# Tuning an antibody Fv against a bacterial RAMA domain-containing protein

The target is a bacterial RAMA domain-containing protein.

Target sequence: MISKRQRKKIARQMPPVGTTLTAGHKGQPHTAVIVEAKDRPAGRAVKYGDEVFASLSGAAKAVTGHSTNGWVFWHPAEDSEQ

Starting Fv, numbered sequentially along each chain: VH: QVQLVQSGAEVKKPGSSVKVSCKASGGNFRKFFISWVRQAPGQGLEWMGWIIPGRGLMNYAQKFQGRVIITADESSNTAYMELNSLKSEDTAVYYCAKLGGRDKYKRYVTQALPLGIWGQGTMVTVSS VL: DIVLTQTPLSLPVSLGDQASISCRSSQSLRLSSDNSNLHWYLQKPGQSPKLLIYKASNRFSGVPDRFSGSGSGTDFTLKISRVEAEDLGVYFCSQGLEELKYTFGAGTKLELK

Computed backbone of the complex, before any changes:
Amino acid sequence: MISKRQRKKIARQMPPVGTTLTAGHKGQPHTAVIVEAKDRPAGRAVKYGDEVFASLSGAAKAVTGHSTNGWVFWHPAEDSEQ
Amino acid sequence: QVQLVQSGAEVKKPGSSVKVSCKASGGNFRKFFISWVRQAPGQGLEWMGWIIPGRGLMNYAQKFQGRVIITADESSNTAYMELNSLKSEDTAVYYCAKLGGRDKYKRYVTQALPLGIWGQGTMVTVSS
Amino acid sequence: DIVLTQTPLSLPVSLGDQASISCRSSQSLRLSSDNSNLHWYLQKPGQSPKLLIYKASNRFSGVPDRFSGSGSGTDFTLKISRVEAEDLGVYFCSQGLEELKYTFGAGTKLELK
Repeated sequence: MISKRQRKKIARQMPPVGTTLTAGHKGQPHTAVIVEAKDRPAGRAVKYGDEVFASLSGAAKAVTGHSTNGWVFWHPAEDSEQ
Repeated sequence: QVQLVQSGAEVKKPGSSVKVSCKASGGNFRKFFISWVRQAPGQGLEWMGWIIPGRGLMNYAQKFQGRVIITADESSNTAYMELNSLKSEDTAVYYCAKLGGRDKYKRYVTQALPLGIWGQGTMVTVSS
Repeated sequence: DIVLTQTPLSLPVSLGDQASISCRSSQSLRLSSDNSNLHWYLQKPGQSPKLLIYKASNRFSGVPDRFSGSGSGTDFTLKISRVEAEDLGVYFCSQGLEELKYTFGAGTKLELK
């Protein structure tokens, strides 16, 4: 039986630096970009407009005006030939 | 390999409209980012807008807001750019371009989405 | 809007020369210490633009090793180590940092002396 002290929380890692995030809200497009932030746990942050946010959800709240799950709200732009 | 093939040249009168098509072959059209860029004779490049076909999400340059309509048809893998109320200043080559592509190691570009694949261009001449 | 200023606007060369083209941005294009949202294109006469370099220094598929890009933030350089006849044309820098609203430099025409 693993003690609670031995369990460590596995956190989701943000998309790589340079990834564009897209979302639609009230019929308008919104984009953000993952930038390097060496003072953060994963070294990454979300740039939306002129501001830099610590999380996808923080950036999503800036768009919607209320608590919003950024992992659902933002869609990473990926190039695919599949 | 992804290719973009555009409709043929058009000659238009002032006040009319033009609709240029851009047919994609290969890849997953729903997930593409398609940008439209124009180039007047002897001039530089001017971005007009983009669309993500599978999401129906688009963004227009302020200069063209209200005159340009960018659409996509997933069943035919074709994007369209319609420019209304044409003026002589709209005489240009109109390009569609797909964001992304592959790096020198044949891996997909996933960051800082460049205009990686271009259509051949469509000349639109606006004259009386 | 982010303005890109290219120098020179015309660059006469002999085949085999090294060529260097500068692009300066009105705002930082930095994504990280090593990456910026700055791309280079070549437009040959009568052709559509073709991507050469993305994220300042990464060669696109099929681009010869003689092309290299460098720079970060606001100052960027494209170099051609040995100019070949197929390299002649107009070079554009471009960025799409904010909302993929692309802007382009005015172009640098690489031409024979």

Every structure and binding outcome here is a prediction drawn from a modeled interface, not a measurement.

## 1. VH Leu57 to Val

Changing VH Leu57 to Val in CDR-H2 is predicted to weaken binding greatly. Leucine rests against target Ala23 and Pro29, whereas the mutant cannot be placed reliably on the target. Valine is shorter and branches nearer the backbone, so it may fail to reach this nonpolar patch. The starting design remains the current lead.

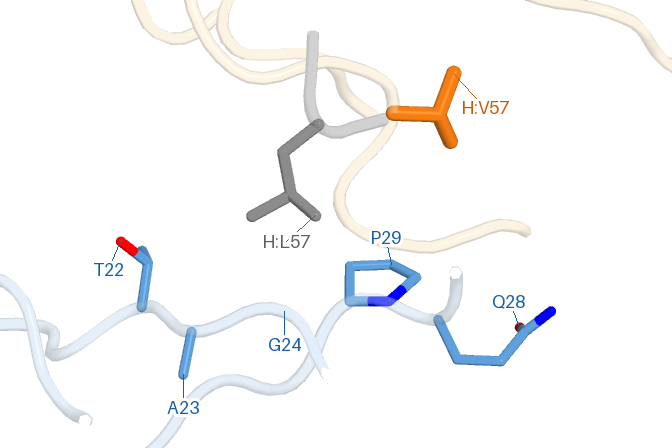
VH Leu57 (gray) to Val (orange), with target Ala23, Gly24 and Pro29 in blue. The close-ups each come from a single predicted structure, whose polar contacts are dashed; a bond that most other predictions lack is treated as absent in the text.

## 2. VL Glu98 to Ala

With VL Glu98 to Ala in CDR-L3, predicted binding is essentially unchanged. Glutamate forms a salt bridge with target Lys47 but also lies near the negative target Asp50. Alanine makes no lasting contact, and the backbone hydrogen bond between VL Glu99 and target Thr31 disappears. Lost attraction and relieved repulsion may roughly cancel. The mutation is not kept.

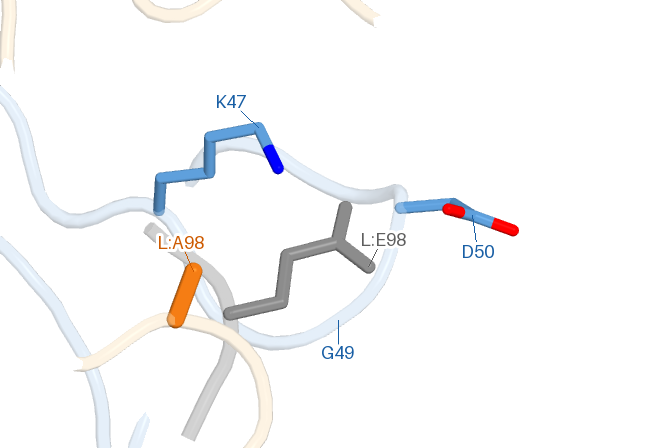
VL Glu98 to Ala, with target Lys47, Gly49 and Asp50.

## 3. VH Tyr108 to Val

Mutating VH Tyr108 to Val in CDR-H3 is predicted to strengthen binding. Tyrosine lies along Asp79, Ser80 and Glu81 in the target's acidic tail, while valine keeps only the contact with target Asp79. The contacts alone do not explain the gain, though a smaller side chain may let the tail settle more comfortably. This mutant becomes the current lead.

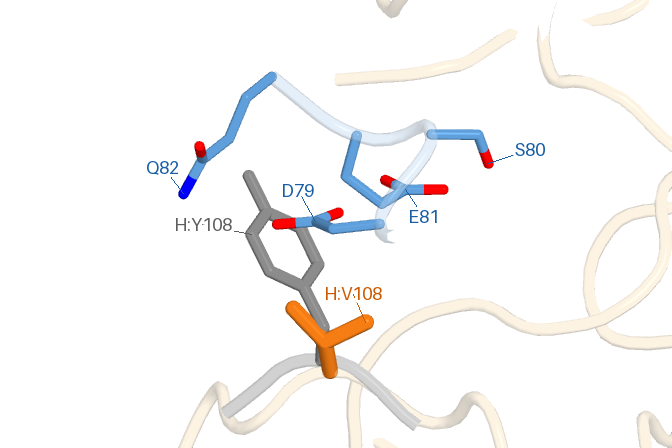
VH Tyr108 to Val, with target Asp79, Ser80 and Glu81.

## 4. VH Arg55 to Leu

When VH Arg55 changes to Leu in CDR-H2, predicted affinity falls steeply. Arginine lies against target Thr22 and His75 and hydrogen bonds to both. The mutant has no dependable bound model. Leucine's side chain lacks arginine's reach and hydrogen bond donors, which may account for the loss. The current lead keeps arginine.

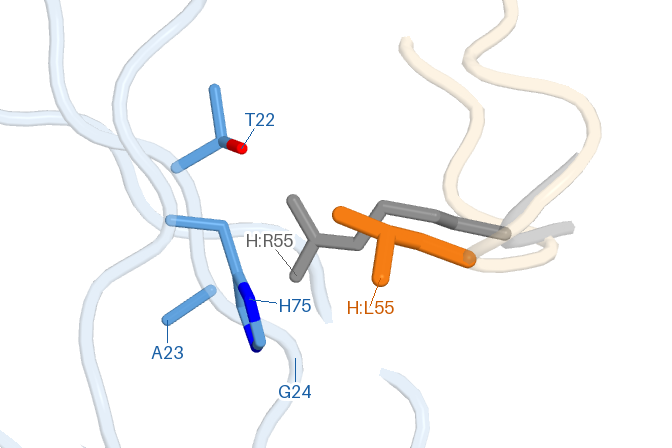
VH Arg55 to Leu, with target Thr22 and His75.

## 5. VH Lys31 to Gln

VH Lys31 to Gln, in CDR-H1, reduces predicted binding. In the current lead, lysine forms a salt bridge with target Glu78 and touches target Ser80, but glutamine only grazes them. VH Phe33 also loses target Thr22, although other contacts form elsewhere. A positive charge appears useful beside the acidic tail, and lysine stays.

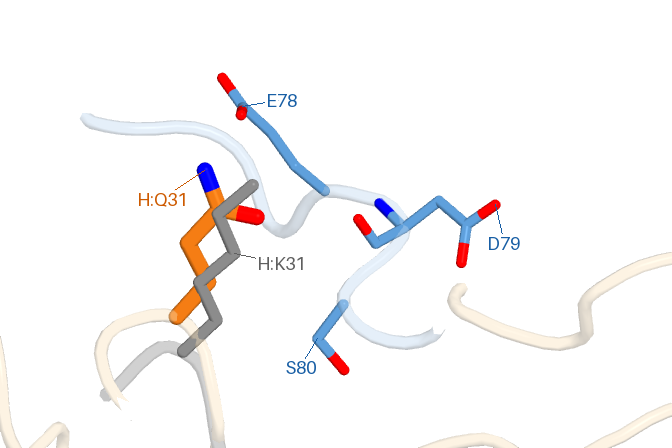
VH Lys31 to Gln, with target Glu78, Asp79 and Ser80.

## 6. VH Gly101 to Arg

For VH Gly101 to Arg in CDR-H3, predicted binding is sharply reduced. Glycine just brushes target Glu81, and arginine finds no stable partner. VH Asn28 and Lys31 lose their hold on target Ser80, and VH Phe33 leaves target Thr22. Although the charge complements the tail, the added bulk probably disturbs the fit. Glycine is retained.

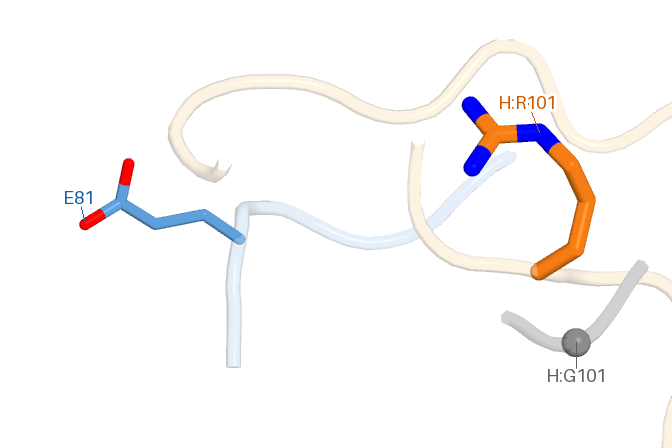
VH Gly101 to Arg, with target Glu81.

## 7. VH Phe33 to Arg

Changing VH Phe33 to Arg in CDR-H1 makes predicted affinity fall far below that of the current lead. The aromatic ring sits against target Thr22, while the mutant's placement is too uncertain to assign contacts. A flexible, charged side chain is plausibly a poor substitute for a flat nonpolar face. The mutation is dropped.

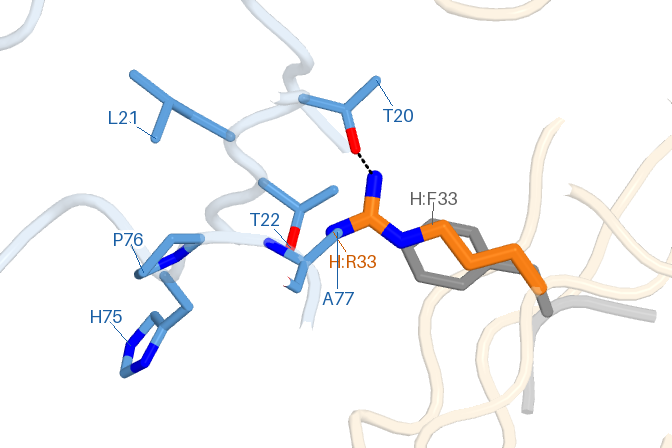
VH Phe33 to Arg, with target Thr20, Thr22, His75 and Ala77.

## 8. VL Glu99 to Pro

With VL Glu99 to Pro in CDR-L3, predicted affinity rises. A backbone hydrogen bond to target Thr31 gives way to close contact with target Thr20, Thr31, Ala32 and Val33. VH Trp50 also meets target Pro29, while VL Glu98 loses its salt bridge to target Lys47. Proline's compact ring seems to suit this uncharged strand surface and may stiffen the loop. It joins VH Val108 in the current lead.

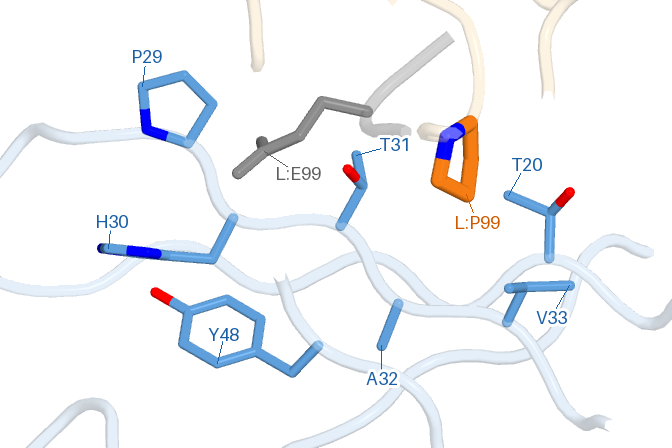
VL Glu99 to Pro, with target Thr20, Thr31, Ala32 and Val33.

## 9. VL Ser32 to Asn

VL Ser32 to Asn, in CDR-L1, is predicted to weaken binding. Either residue touches target Glu36, but in the mutant the flanking VL Leu31 and Ser33 lose their backbone hydrogen bonds to it. VH Gln111 also parts from target Gly18. The larger side chain may push the loop out of alignment. Serine stays.

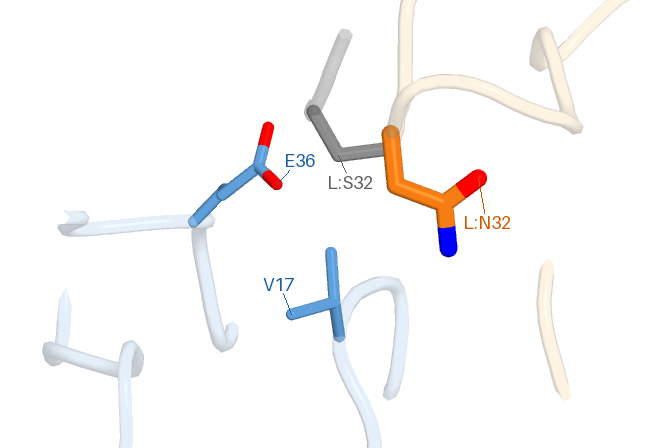
VL Ser32 to Asn, with target Val17 and Glu36.

## 10. VH Arg55 to Tyr

Mutating VH Arg55 to Tyr in CDR-H2 greatly reduces predicted binding. Tyrosine still leans on target His75 but gives up the hydrogen bond and contact with target Thr22. VH Phe33 loses target Thr22 and Ala77 as well. Together with the leucine mutant, this suggests that bulk cannot replace arginine's well-placed polar tip. The current lead stands.

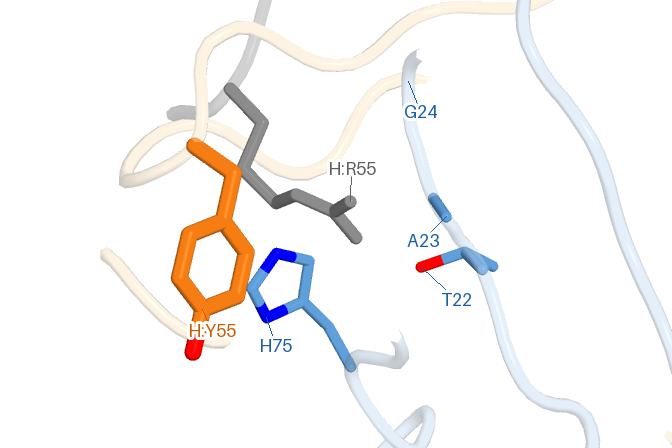
VH Arg55 to Tyr, with target Thr22 and His75.

## 11. VH Leu57 to Val

VH Leu57 to Val, now alongside VH Val108 and VL Pro99, again causes a large fall in predicted affinity. Leucine spans target Ala23 and Pro29, whereas valine only skims the proline. VH Arg55 also sits less closely on target Thr22. This supports the idea that CDR-H2 needs leucine's length here, and the mutation is discarded.

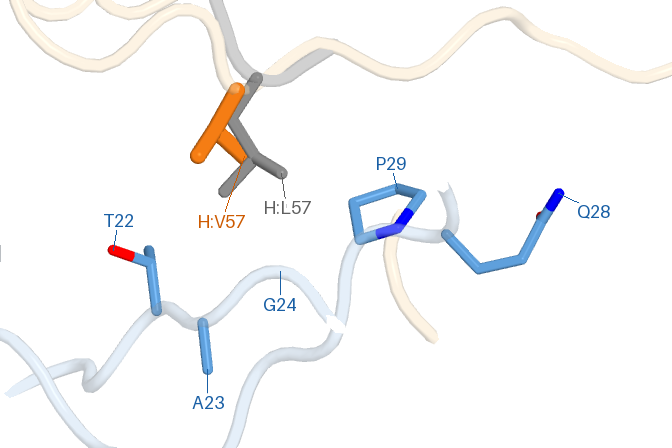
VH Leu57 to Val, with target Thr22, Ala23 and Pro29.

## 12. VH Lys31 to Tyr

When VH Lys31 changes to Tyr in CDR-H1, predicted binding is much reduced. The salt bridge to target Glu78 vanishes, leaving only faint contact with target Glu78 and Ser80. VH Lys98 also loses its hydrogen bond to that serine. Both neutral replacements fare poorly, which points to charge, and the ring's bulk may add to the cost. Lysine remains.

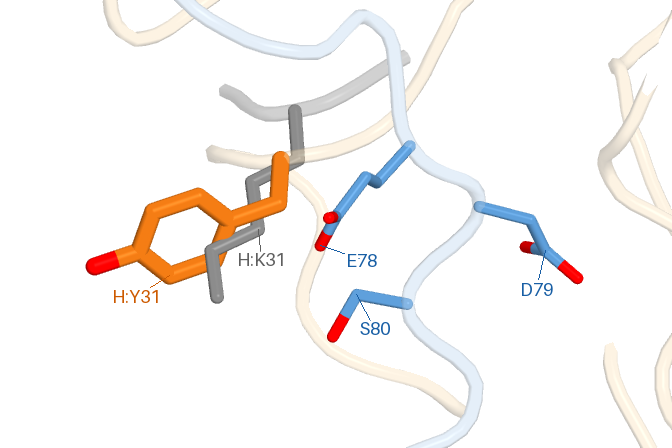
VH Lys31 to Tyr, with target Glu78, Asp79 and Ser80.

## 13. VL Leu100 to Asp

With VL Leu100 to Asp in CDR-L3, predicted affinity falls. Leucine rests on target Thr20, while aspartate only grazes target Thr31. The neighboring VL Pro99 loses target Ala32, and VH Trp50 loses target Pro29. A short carboxylate probably sheds water here with little in return. The current lead keeps leucine.

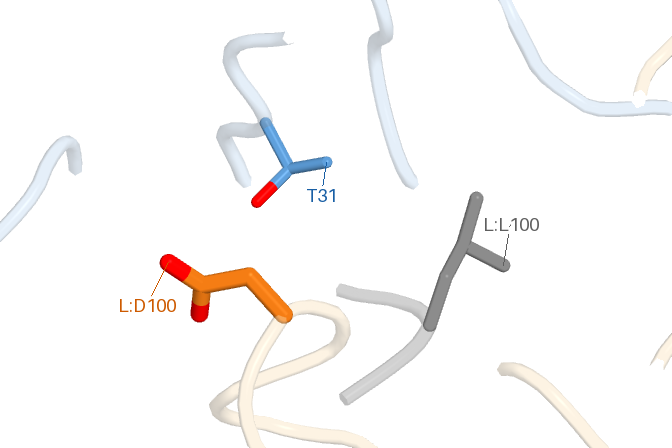
VL Leu100 to Asp, with target Thr31 and the previous binder overlaid on the new pose.

## 14. VH Asn28 to Tyr

Changing VH Asn28 to Tyr in CDR-H1 is predicted to weaken binding. A hydrogen bond between the backbones of asparagine and target Ser80 fades to a marginal contact, and VH Lys31 loses its salt bridge to target Glu78. New salt bridges join VH Lys98 to target Asp79 and VH Arg102 to target Glu81, so the tail may be shifting into a less favorable arrangement overall. Asparagine is retained.

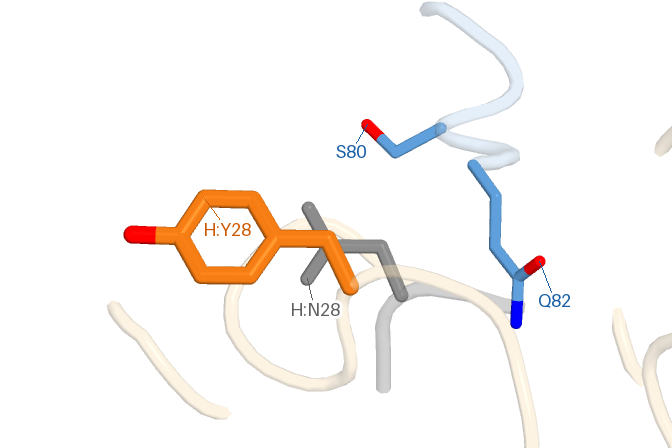
VH Asn28 to Tyr, with target Ser80 and Gln82.

## 15. VL Ser33 to Asn

For VL Ser33 to Asn in CDR-L1, predicted affinity falls sharply. The backbone hydrogen bond to target Glu36 survives, so the local contacts do not explain the result. Farther away, VL Pro99 loses target Ala32 and Val33 while VH gains contacts with the tail, hinting that the whole target shifts. The mutant is set aside.

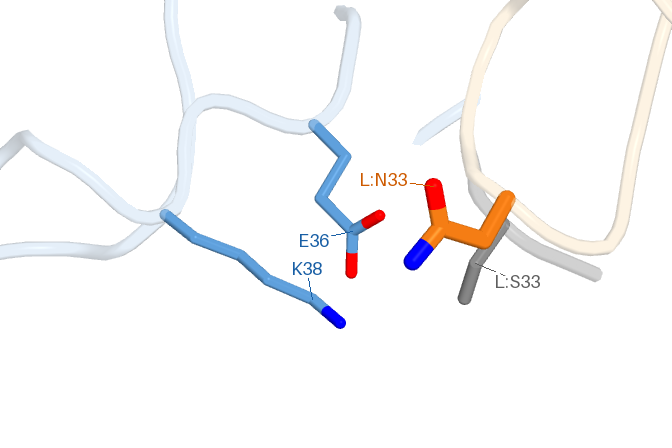
VL Ser33 to Asn, with target Glu36 and Lys38.

## 16. VH Phe32 to Met

With VH Phe32 to Met in CDR-H1, predicted binding is improved. Phenylalanine presses against target Ser80, which methionine hardly reaches. Instead, VH Asn28 and Lys98 close in on that serine, and VH Gly101 gains a backbone hydrogen bond to target Glu81. The slimmer, flexible side chain may leave room for the tail to nestle in. This mutant becomes the current lead.

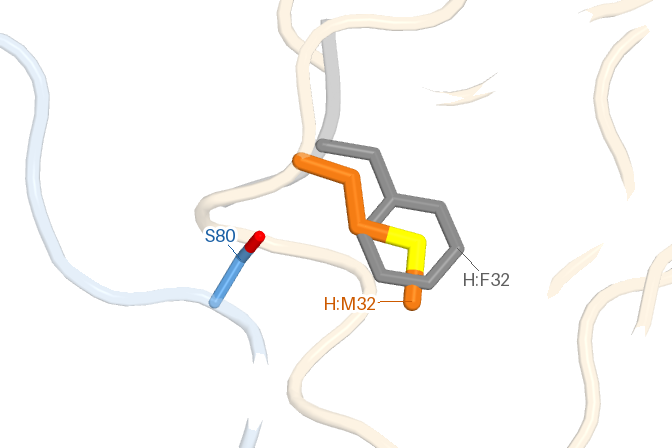
VH Phe32 to Met, with target Ser80.

## 17. VH Ala112 to Val

VH Ala112 to Val, in CDR-H3, reduces predicted binding. Alanine's backbone hydrogen bonds to that of target Gly18, but valine retains only a glancing contact. VH Val108 also loses the contact with target Glu81 that it has in the current lead. Branching beside the backbone probably hinders a close approach. Alanine stays.

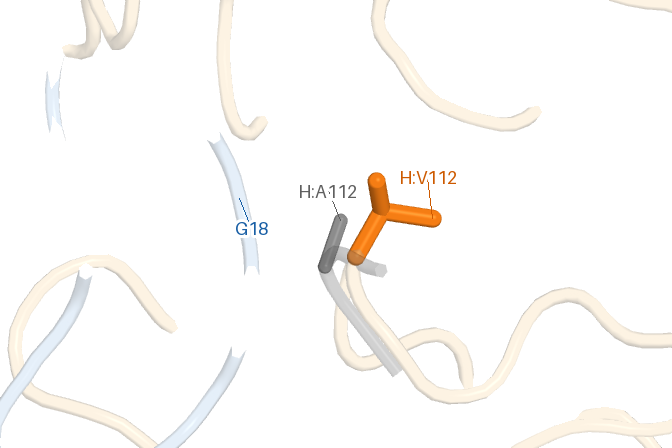
VH Ala112 to Val, with target Gly18.

## The final design

The best design carries VH Phe32 to Met, VH Tyr108 to Val and VL Glu99 to Pro. Its predicted binding is greatly improved over the start, and its interface is modeled with confidence.

Final sequence: VH: QVQLVQSGAEVKKPGSSVKVSCKASGGNFRKMFISWVRQAPGQGLEWMGWIIPGRGLMNYAQKFQGRVIITADESSNTAYMELNSLKSEDTAVYYCAKLGGRDKYKRVVTQALPLGIWGQGTMVTVSS VL: DIVLTQTPLSLPVSLGDQASISCRSSQSLRLSSDNSNLHWYLQKPGQSPKLLIYKASNRFSGVPDRFSGSGSGTDFTLKISRVEAEDLGVYFCSQGLEPLKYTFGAGTKLELK

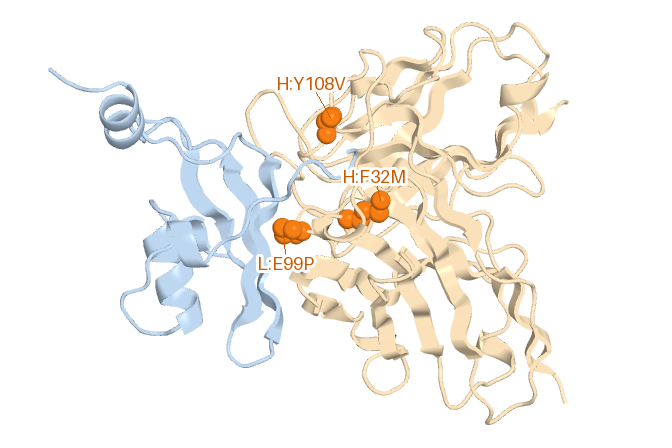
The final complex, with the target in pale blue, the binder in pale orange and the side chains that differ from the start as orange spheres.

## What this target wants from a binder

On the target's strands and adjoining loop, the predictions favor nonpolar side chains with enough reach: VH Phe33 against target Thr22 and Ala77, VH Leu57 across target Ala23 and Pro29, and VL Pro99 and Leu100 around target Thr20. Beside them, VH Arg55 supplies a long hydrogen bond donor for target Thr22.

Along the target's acidic tail, the predictions favor a positive charge at VH Lys31, facing target Glu78, together with limited bulk nearby. VH Met32 and Val108 are preferred to the aromatic residues they replace, and VH Asn28 and Gly101 preserve backbone hydrogen bonds to the tail.

Small residues are also favored where the binder's backbone approaches closely, as with VH Ala112 at target Gly18 and VL Ser32 and Ser33 at target Glu36. The predictions argue against enlarging these, shortening VH Leu57, placing a charge at VH Phe33 or VL Leu100, and making VH Lys31 or Arg55 neutral.